Side-chain requirements for an antibody Fv against a Chromatiaceae sulfurtransferase

The site on this Chromatiaceae sulfurtransferase posed a problem of mixed chemistry. Its helices and loops set aliphatic and aromatic side chains among acidic and basic ones, so a binder had to cover nonpolar surface without stripping water from charges it could not compensate.

The target sequence was: MFTTTTELAGRTLEFNKAGYLVSFDDWDREIAQALASQEGLALTERHWKVIEFLRAYYRIHEIPPSPRVIIQAIGQELSVYGPYTRKHLEALFLNGGCKQACRIAGLPRAYCQFC

The starting Fv sequences were: VH: EVQLVQSGAEVKKPGSSVKVSCKASGGSISNYNISWVRQAPGQGLEWMGAIIPKFGYINYAQKFQGRVTITADESTSTAYMELSSLRSEDTAVYYCARRPYEHPERRYWGQGTLVTVSS VL: NFMLTQPHSVSESPGKTVTISCTRSSGSTEPFYVQWYQQRPGSAPTTVIYEDVKRPSGVPDRFSGSIDSSSNSASLTISGLKTEDEADYYCQSFDQKSESKVFGGGTKLTVL

Predicted starting complex, target first:
């Protein structure tokens, strides 16, 4: 398995060649901020809500949620003016949508292809 | 070490309901996700549903939709599974399982609760 | 939902190695994710493998998992078999379409 080692937020971490964190449990909010900053993304409260849900869902099911599940679970909390849609969720993570969200949330690479 | 302690065995009549509890002993249920699994005598494991209390997210297996209610009380560190309209085929051992956020390599199962449904 | 197929039983001698298979029924391009559980008679299940290959704290390194997504199969391998390994073993995956955990039918391991 090919990995690269990167120093982020004062910690040494392994990433696979698609940019996903190798160890789910090495993640914290500082790592998420550093990853987002590398992609030019400023994390807002909406970003954090999605990231936190991704990790909680993955922890119980060992698979990332689909966009439909994200919207059903937290879409109302993400929206002010009506139903939250898949397009709104994709706009939140402009550089690859749910794949970007899963990278920043520290989910394994293989599990993120269904976002 | 956290232990999951479930309520005691119950004998129920068809058509009634049962509510099984699952309490974290020596630790907090906060930020725990809870899954419920049952096992009929001599049979395999069957998933019933799960709850993520932090997000108010509840997911029921389709087979139990409409009959199962899963809740959590963070103040008492206790999760509950209630199954209604009981039938003889609901006779099983019911397990709770948790994976804590802060020790994800640790996986906890309750000791199981036997529910017997007989007329 | 897809189904997970395991052999009904396997047996092997102490000190030897056994492999228990878990095969997903649907031909799918979806990733295949597997957890493994051990259940001794009269006891609750315990997790022996999660995220395909990882061991929880306290599980001996003679337990190993593997996965082959191209053949929709996963395996639990137990080397250096001990009599205490005699148990039922279940694989488990997740069907994202139905949002359901799916268990295999279980495999009874006998250590002769």
């Amino acid at each position: 398995m090919f990995t690269t080692t990167t120093e982020l937020a004062g910690r040494t971490l392994e990433f696979n060649k698609a940019g996903y964190l190798v160890s789910f449990d090495d993640w914290d909010r500082e790592i998420a901020q550093a990853l987002a900053s590398q992609e030019g993304l400023a994390l807002t409260e909406r970003h954090w809500k999605v990231i936190e849900f991704l990790r909680a869902y993955y922890r119980i099911h060992e698979i990332p949620p689909s966009p439909r599940v994200i919207i059903q679970a937290i879409g109302q909390e993400l929206s002010v003016y009506g139903p939250y849609t898949r397009k709104h969720l994709e706009a939140l993570f402009l550089n690859g949508g749910c794949k970007q969200a899963c990278r920043i949330a520290g989910l394994p690479r293989a599990y993120c292809q269904f976002c | 070490e956290v232990q999951l302690v479930q309520s005691g065995a119950e004998v129920k009549k068809p058509g009634s309901s049962v509510k099984v509890s699952c309490k974290a002993s020596g630790g907090s249920i906060s930020n725990y996700n809870i899954s419920w699994v049952r096992q009929a005598p001599g049979q395999g494991l069957e998933w019933m549903g799960a709850i993520i209390p932090k997000f108010g997210y509840i997911n029921y297996a389709q087979k139990f939709q409409g009959r199962v209610t899963i809740t959590a009380d963070e103040s008492t560190s206790t999760a509950y599974m209630e199954l209604s309209s009981l039938r003889s085929e609901d006779t099983a051992v019911y397990y709770c399982a948790r994976r804590p956020y802060e020790h994800p390599e640790r996986r906890y199962w309750g000791q199981g609760t036997l529910v017997t449904v007989s007329s | 939902n897809f189904m997970l197929t395991q052999p009904h039983s396997v047996s092997e001698s102490p000190g030897k190695t056994v492999t228990i298979s878990c095969t997903r029924s649907s031909g799918s391009t979806e990733p295949f994710y597997v957890q493994w559980y051990q259940q001794r008679p009269g006891s609750a299940p315990t997790t022996v493998i999660y995220e395909d290959v990882k061991r929880p704290s306290g599980v001996p390194d003679r337990f190993s998992g593997s996965i082959d997504s191209s053949s929709n199969s996963a395996s639990l391998t137990i080397s250096g078999l001990k009599t205490e390994d005699e148990a039922d073993y279940y694989c488990q995956s997740f069907d994202q379409k139905s949002e359901s955990k799916v268990f295999g039918g279980g495999t009874k391991l006998t250590v002769l």

All structures and binding effects described here were computed rather than measured. Binder residues are labelled heavy or light, and numbering runs sequentially along each chain. Each round edited the best design so far, called the template.

Round 1. Light P31L was predicted to leave the binder holding the target less tightly. The proline, in CDR-L1, had rested against target F114. The variant could not be placed reliably, so a need for proline's compact, rigid ring was only an inference.

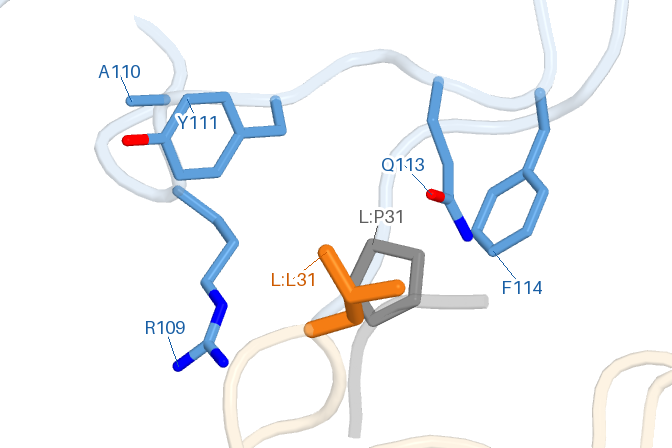
Light P31L is shown near target Y111 and F114, with the old side chain gray, the new one orange and target residues blue. Each close-up shows one of several predicted models, with close polar atoms joined by dashes; only those that persist from model to model count as bonds in the text.

Round 2. Carrying heavy I52F, the binder formed a far weaker predicted interaction than the template did. This CDR-H2 isoleucine had covered A56 and I60 on a target helix. No dependable complex emerged, and the aromatic ring may have been too large for that spot.

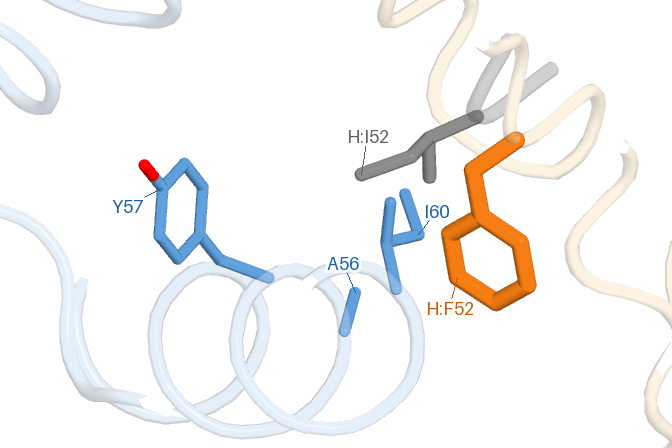
Heavy I52F is shown with target A56, Y57 and I60.

Round 3. The heavy I52Q edit greatly reduced predicted affinity. Again the binding geometry was uncertain, but a polar amide would plausibly suit nonpolar target A56 and I60 poorly. Together with round 2, this suggested that both shape and hydrophobicity mattered.

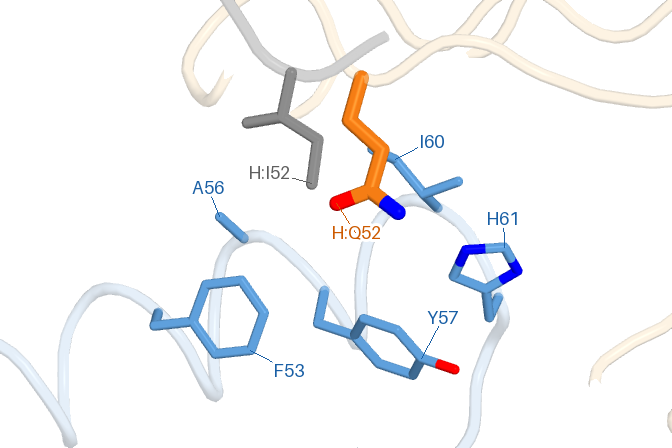
Heavy I52Q is shown with target F53, A56 and I60.

Round 4. Once heavy R99Y + light Q96D were made, the modelled interaction was severely undermined. Heavy R99 in CDR-H3 had formed a salt bridge with target E62, and light Q96 in CDR-L3 had hydrogen-bonded to the backbone of target P64. Tyrosine lacks the charge and aspartate the hydrogen-bond donor, but the paired edits gave no reliable structure and could not be judged separately.

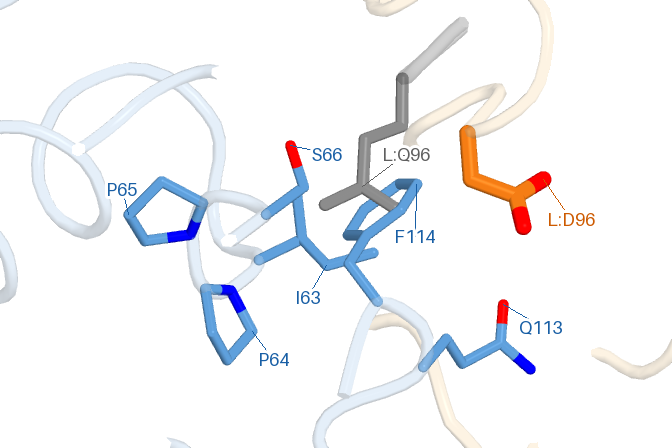
Light Q96D is shown with target I63, P64 and P65.

Round 5. Predicted affinity with heavy A50S declined from that of the template. Both side chains touched target I60 from CDR-H2, so burying a hydroxyl there may have been costly. Elsewhere, heavy Y57 reached target V69 and heavy P104 reached target R59, but light E51 approached the like charge of target E62.

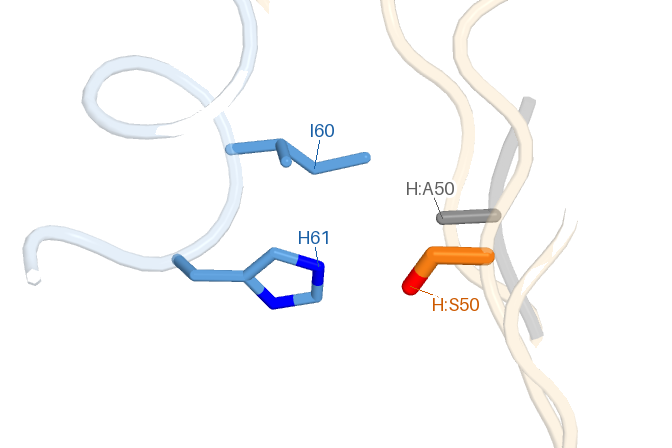
Heavy A50S is shown with target I60 and H61.

Round 6. Heavy Y57R + heavy Y101L were expected to loosen binding greatly. Heavy Y57 in CDR-H2 had lain against target F53 and Y57, while heavy Y101 in CDR-H3 had met target R59 through packing and a backbone hydrogen bond. Losing either ring could have mattered, and no trustworthy complex was available to clarify this.

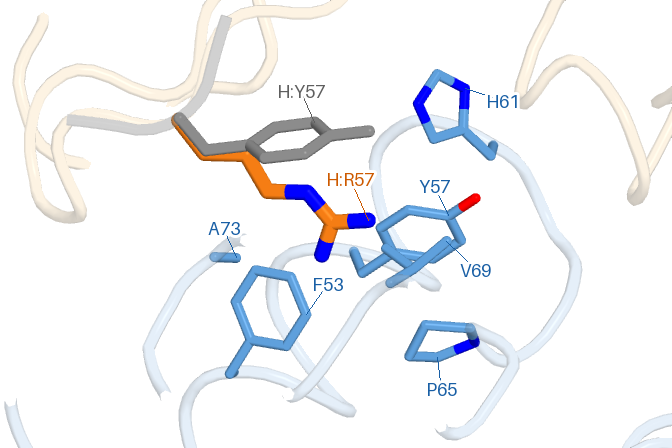
Heavy Y57R is laid onto the template's pose beside target F53, Y57 and H61.

Round 7. With light P31Y + light Q96F, the computed interaction was far weaker than the template's. The original residues had contacted target F114 and the backbone of target P64, respectively, and the variant found no convincing placement. Round 1 cast suspicion on the proline's loss, although neither edit was isolated here.

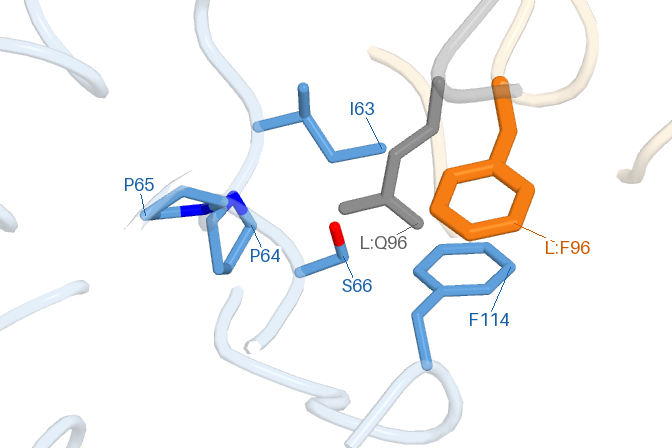
Light Q96F is shown with target I63, P64 and F114.

Round 8. The heavy P100S edit sharply lowered predicted affinity. This CDR-H3 proline had only grazed target R59, so its contacts did not explain the result. It may have held the loop in shape, but the variant's structure was too uncertain to tell.

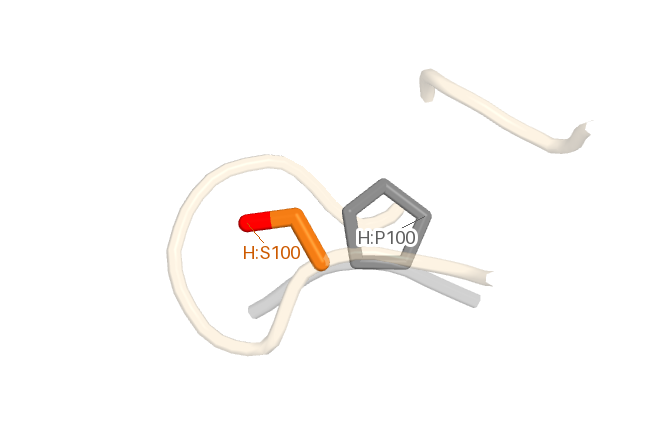
Heavy P100S is shown with no target residue near enough to draw.

Round 9. Once heavy N59T was made, the predicted interaction was strengthened, and the variant became the template. Both residues merely brushed target H61 from CDR-H2. Elsewhere, heavy Y57 gained a hydrogen bond to target H61, heavy R99 a salt bridge with target D25, and light K54 a hydrogen bond to the backbone of target V22. The benefit therefore seemed indirect, perhaps because the branched threonine steadied its strand.

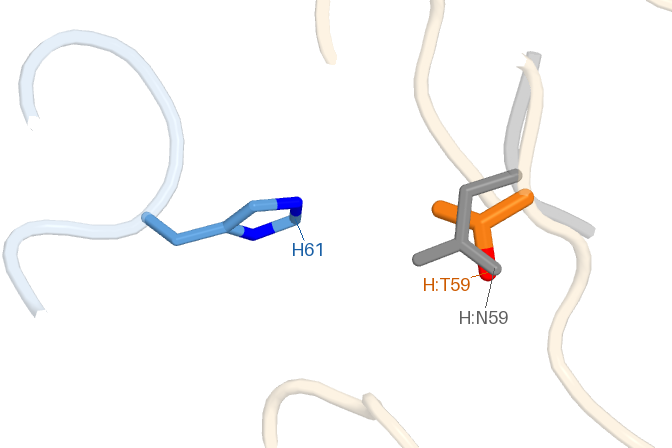
Heavy N59T is shown with target H61.

Round 10. For heavy R99E + light K101A, computed affinity fell far below the template's. Heavy R99 had paired with target D25 and E62, and light K101 in CDR-L3 had hydrogen-bonded to the backbone of target I60. No credible complex resulted. Glutamate would probably be repelled by those acids, though removing the lysine may also have contributed.

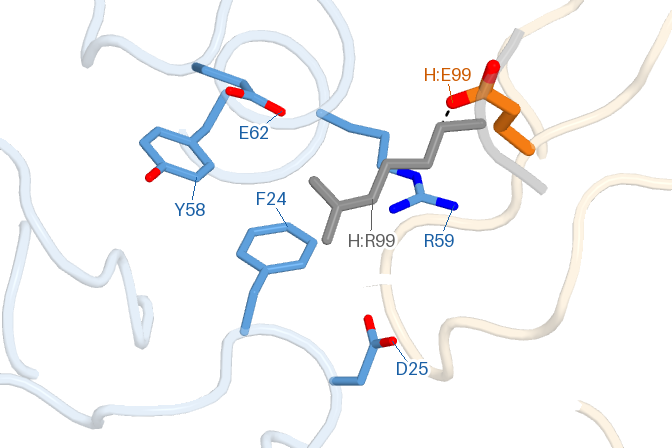
Heavy R99E is shown with target D25, R59 and E62.

Round 11. Light K97Y was predicted to leave the binder much less tightly bound. Lysine and tyrosine alike scarcely reached target R68 from CDR-L3, and heavy S35 lost its contact with target I60. These small differences did not account for so large a decline.

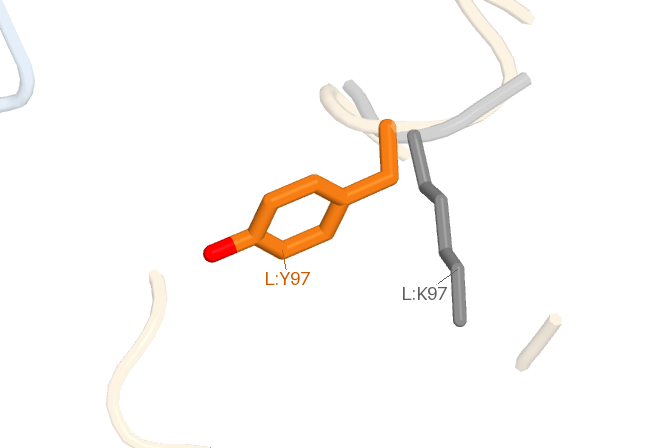
Light K97Y is shown with no target residue within drawing range.

Round 12. Carrying heavy Y101E, the binder formed a stronger predicted interaction, and the edit joined heavy N59T in the template. Glutamate lay against target R59 as tyrosine had, and its negative charge plausibly complemented the arginine, although no salt bridge was modelled. Heavy S35 again lost contact with target I60, suggesting that this contact was dispensable.

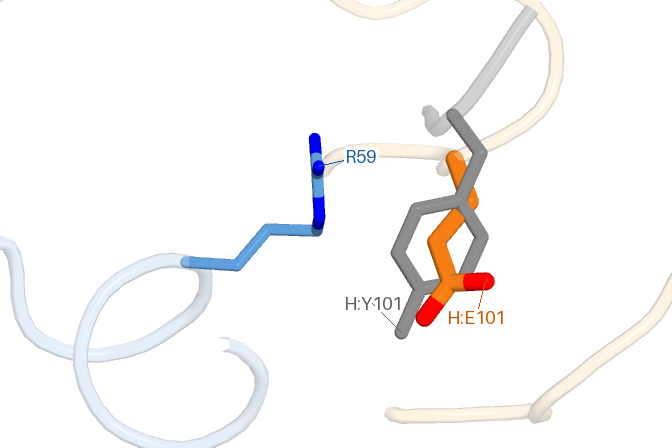
Heavy Y101E is shown with target R59.

Round 13. The heavy I52Y edit cut predicted affinity steeply. Isoleucine had still covered target A56 and I60, and its replacement gave no dependable pose. As with phenylalanine, the ring was probably too bulky to sit against the helix.

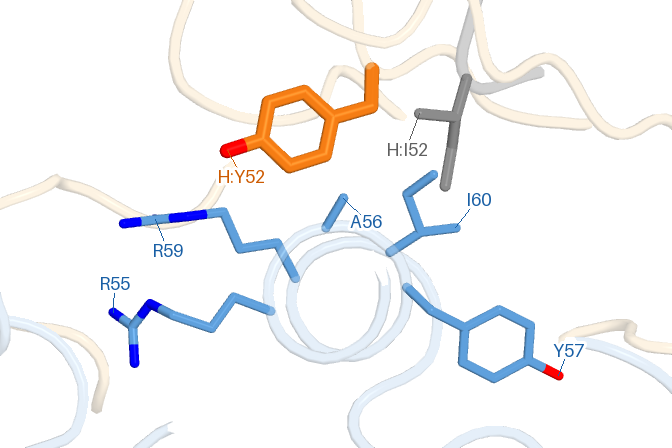
Heavy I52Y is shown with target A56, R59 and I60.

Round 14. Once heavy N33G + heavy P104F were made, the modelled interaction was strengthened, and both entered the template. Heavy position 33 in CDR-H1 hardly touched target I60 before or after. In CDR-H3, proline had rested on target D25, whereas phenylalanine spread over target F24, Y58 and R59 and formed a backbone hydrogen bond with target D25. Heavy R99 lost its salt bridge to target D25 but gained packing on target E62 and a hydrogen bond to the backbone of target R59. Heavy E101 left target R59, and heavy E105 neared the like-charged target D25. The added aromatic burial was a plausible source of the gain, but neither edit was tested alone.

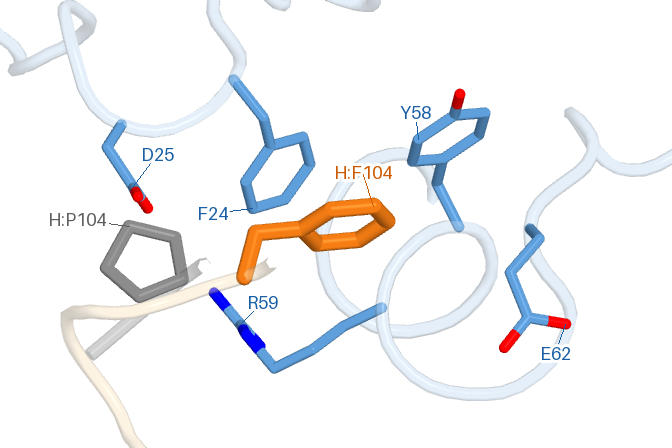
Heavy P104F is shown with target F24, D25, Y58 and R59, with the earlier binder laid onto the variant's pose.

Round 15. Expected affinity with heavy Y57I + heavy F104Y dropped far below the template's. Isoleucine kept target F53 and reached target A73, but gave up target Y57 and H61, including the hydrogen bond. Heavy Y104 lost the packing on target F24, Y58 and R59 and only skimmed target D25. Heavy R99 also shed contacts, and light D52 lost its salt bridge with target R109. Either edit could have caused this broad loosening.

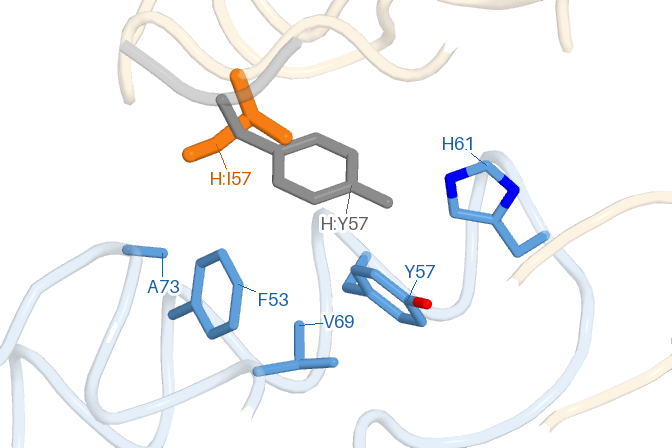
Heavy Y57I is shown with target F53, Y57, H61 and A73.

Round 16. Light Q96F was predicted to leave binding about as tight as before, and the template was kept. Glutamine by now lay against target I63, and phenylalanine retained that contact and added target Y111 without evident benefit. This tolerance pointed toward light P31Y as the liability in round 7, although the template had since changed.

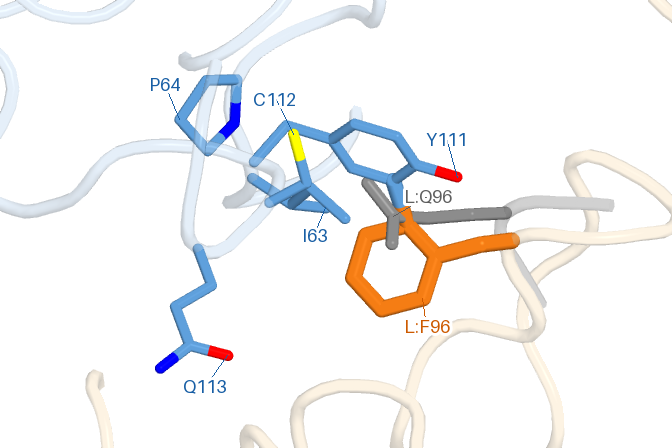
Light Q96F is shown with target I63, P64 and Y111.

Round 17. Carrying heavy Y57L, the binder formed a weaker predicted interaction than the template did. Leucine still touched target F53 and Y57 but lost both packing and hydrogen bonding with target H61. Heavy A50 also left target I60, while light Q35 gained a hydrogen bond to target E62. Hydrophobicity alone apparently could not replace tyrosine's reach and hydroxyl.

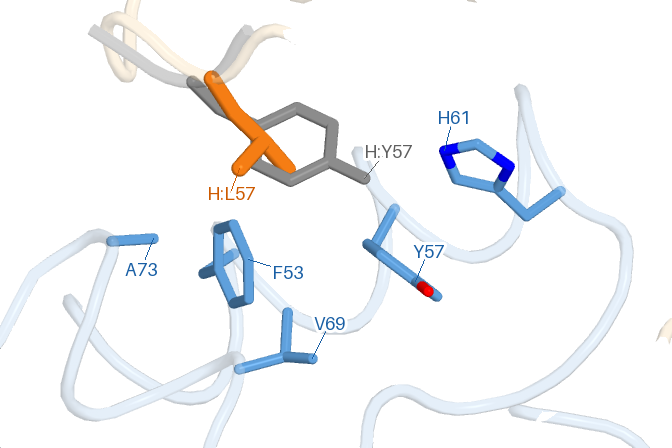
Heavy Y57L is shown with target F53, Y57 and H61.

The best design carried heavy N33G + N59T + Y101E + P104F and ranked far above the start in predicted binding. Its sequences were: VH: EVQLVQSGAEVKKPGSSVKVSCKASGGSISNYGISWVRQAPGQGLEWMGAIIPKFGYITYAQKFQGRVTITADESTSTAYMELSSLRSEDTAVYYCARRPEEHFERRYWGQGTLVTVSS VL: NFMLTQPHSVSESPGKTVTISCTRSSGSTEPFYVQWYQQRPGSAPTTVIYEDVKRPSGVPDRFSGSIDSSSNSASLTISGLKTEDEADYYCQSFDQKSESKVFGGGTKLTVL

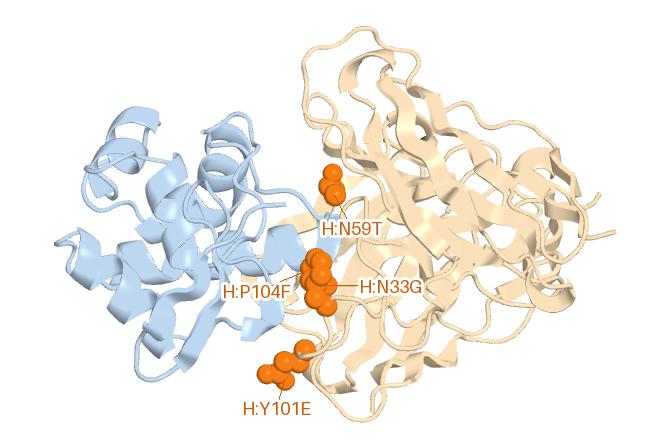
The whole final complex is shown with the target pale blue, the binder pale orange and side chains that differ from the start as orange spheres.

Overall, the predictions favored close nonpolar cover of target F53, A56 and I60 by a small heavy A50, a branched heavy I52 and an aromatic heavy F55, although the last was never varied. They preferred tyrosine at heavy 57, where it could both pack and hydrogen-bond to target H61. Phenylalanine at heavy 104, introduced with glycine at heavy 33, covered target F24, Y58 and R59. Around these patches, basic heavy R99, heavy R107 and light K101 paired with target E62, and acidic light D52 with target R109. Threonine at heavy 59 and glutamate at heavy 101 were also favored, despite little direct contact in the final model.

The predictions argued against aromatic or polar replacements at heavy 52, serine at heavy 50, aliphatic residues at heavy 57 and tyrosine at light 97. They also favored keeping the prolines at heavy 100 and light 31 and, on the evidence of paired edits only, the arginine at heavy 99.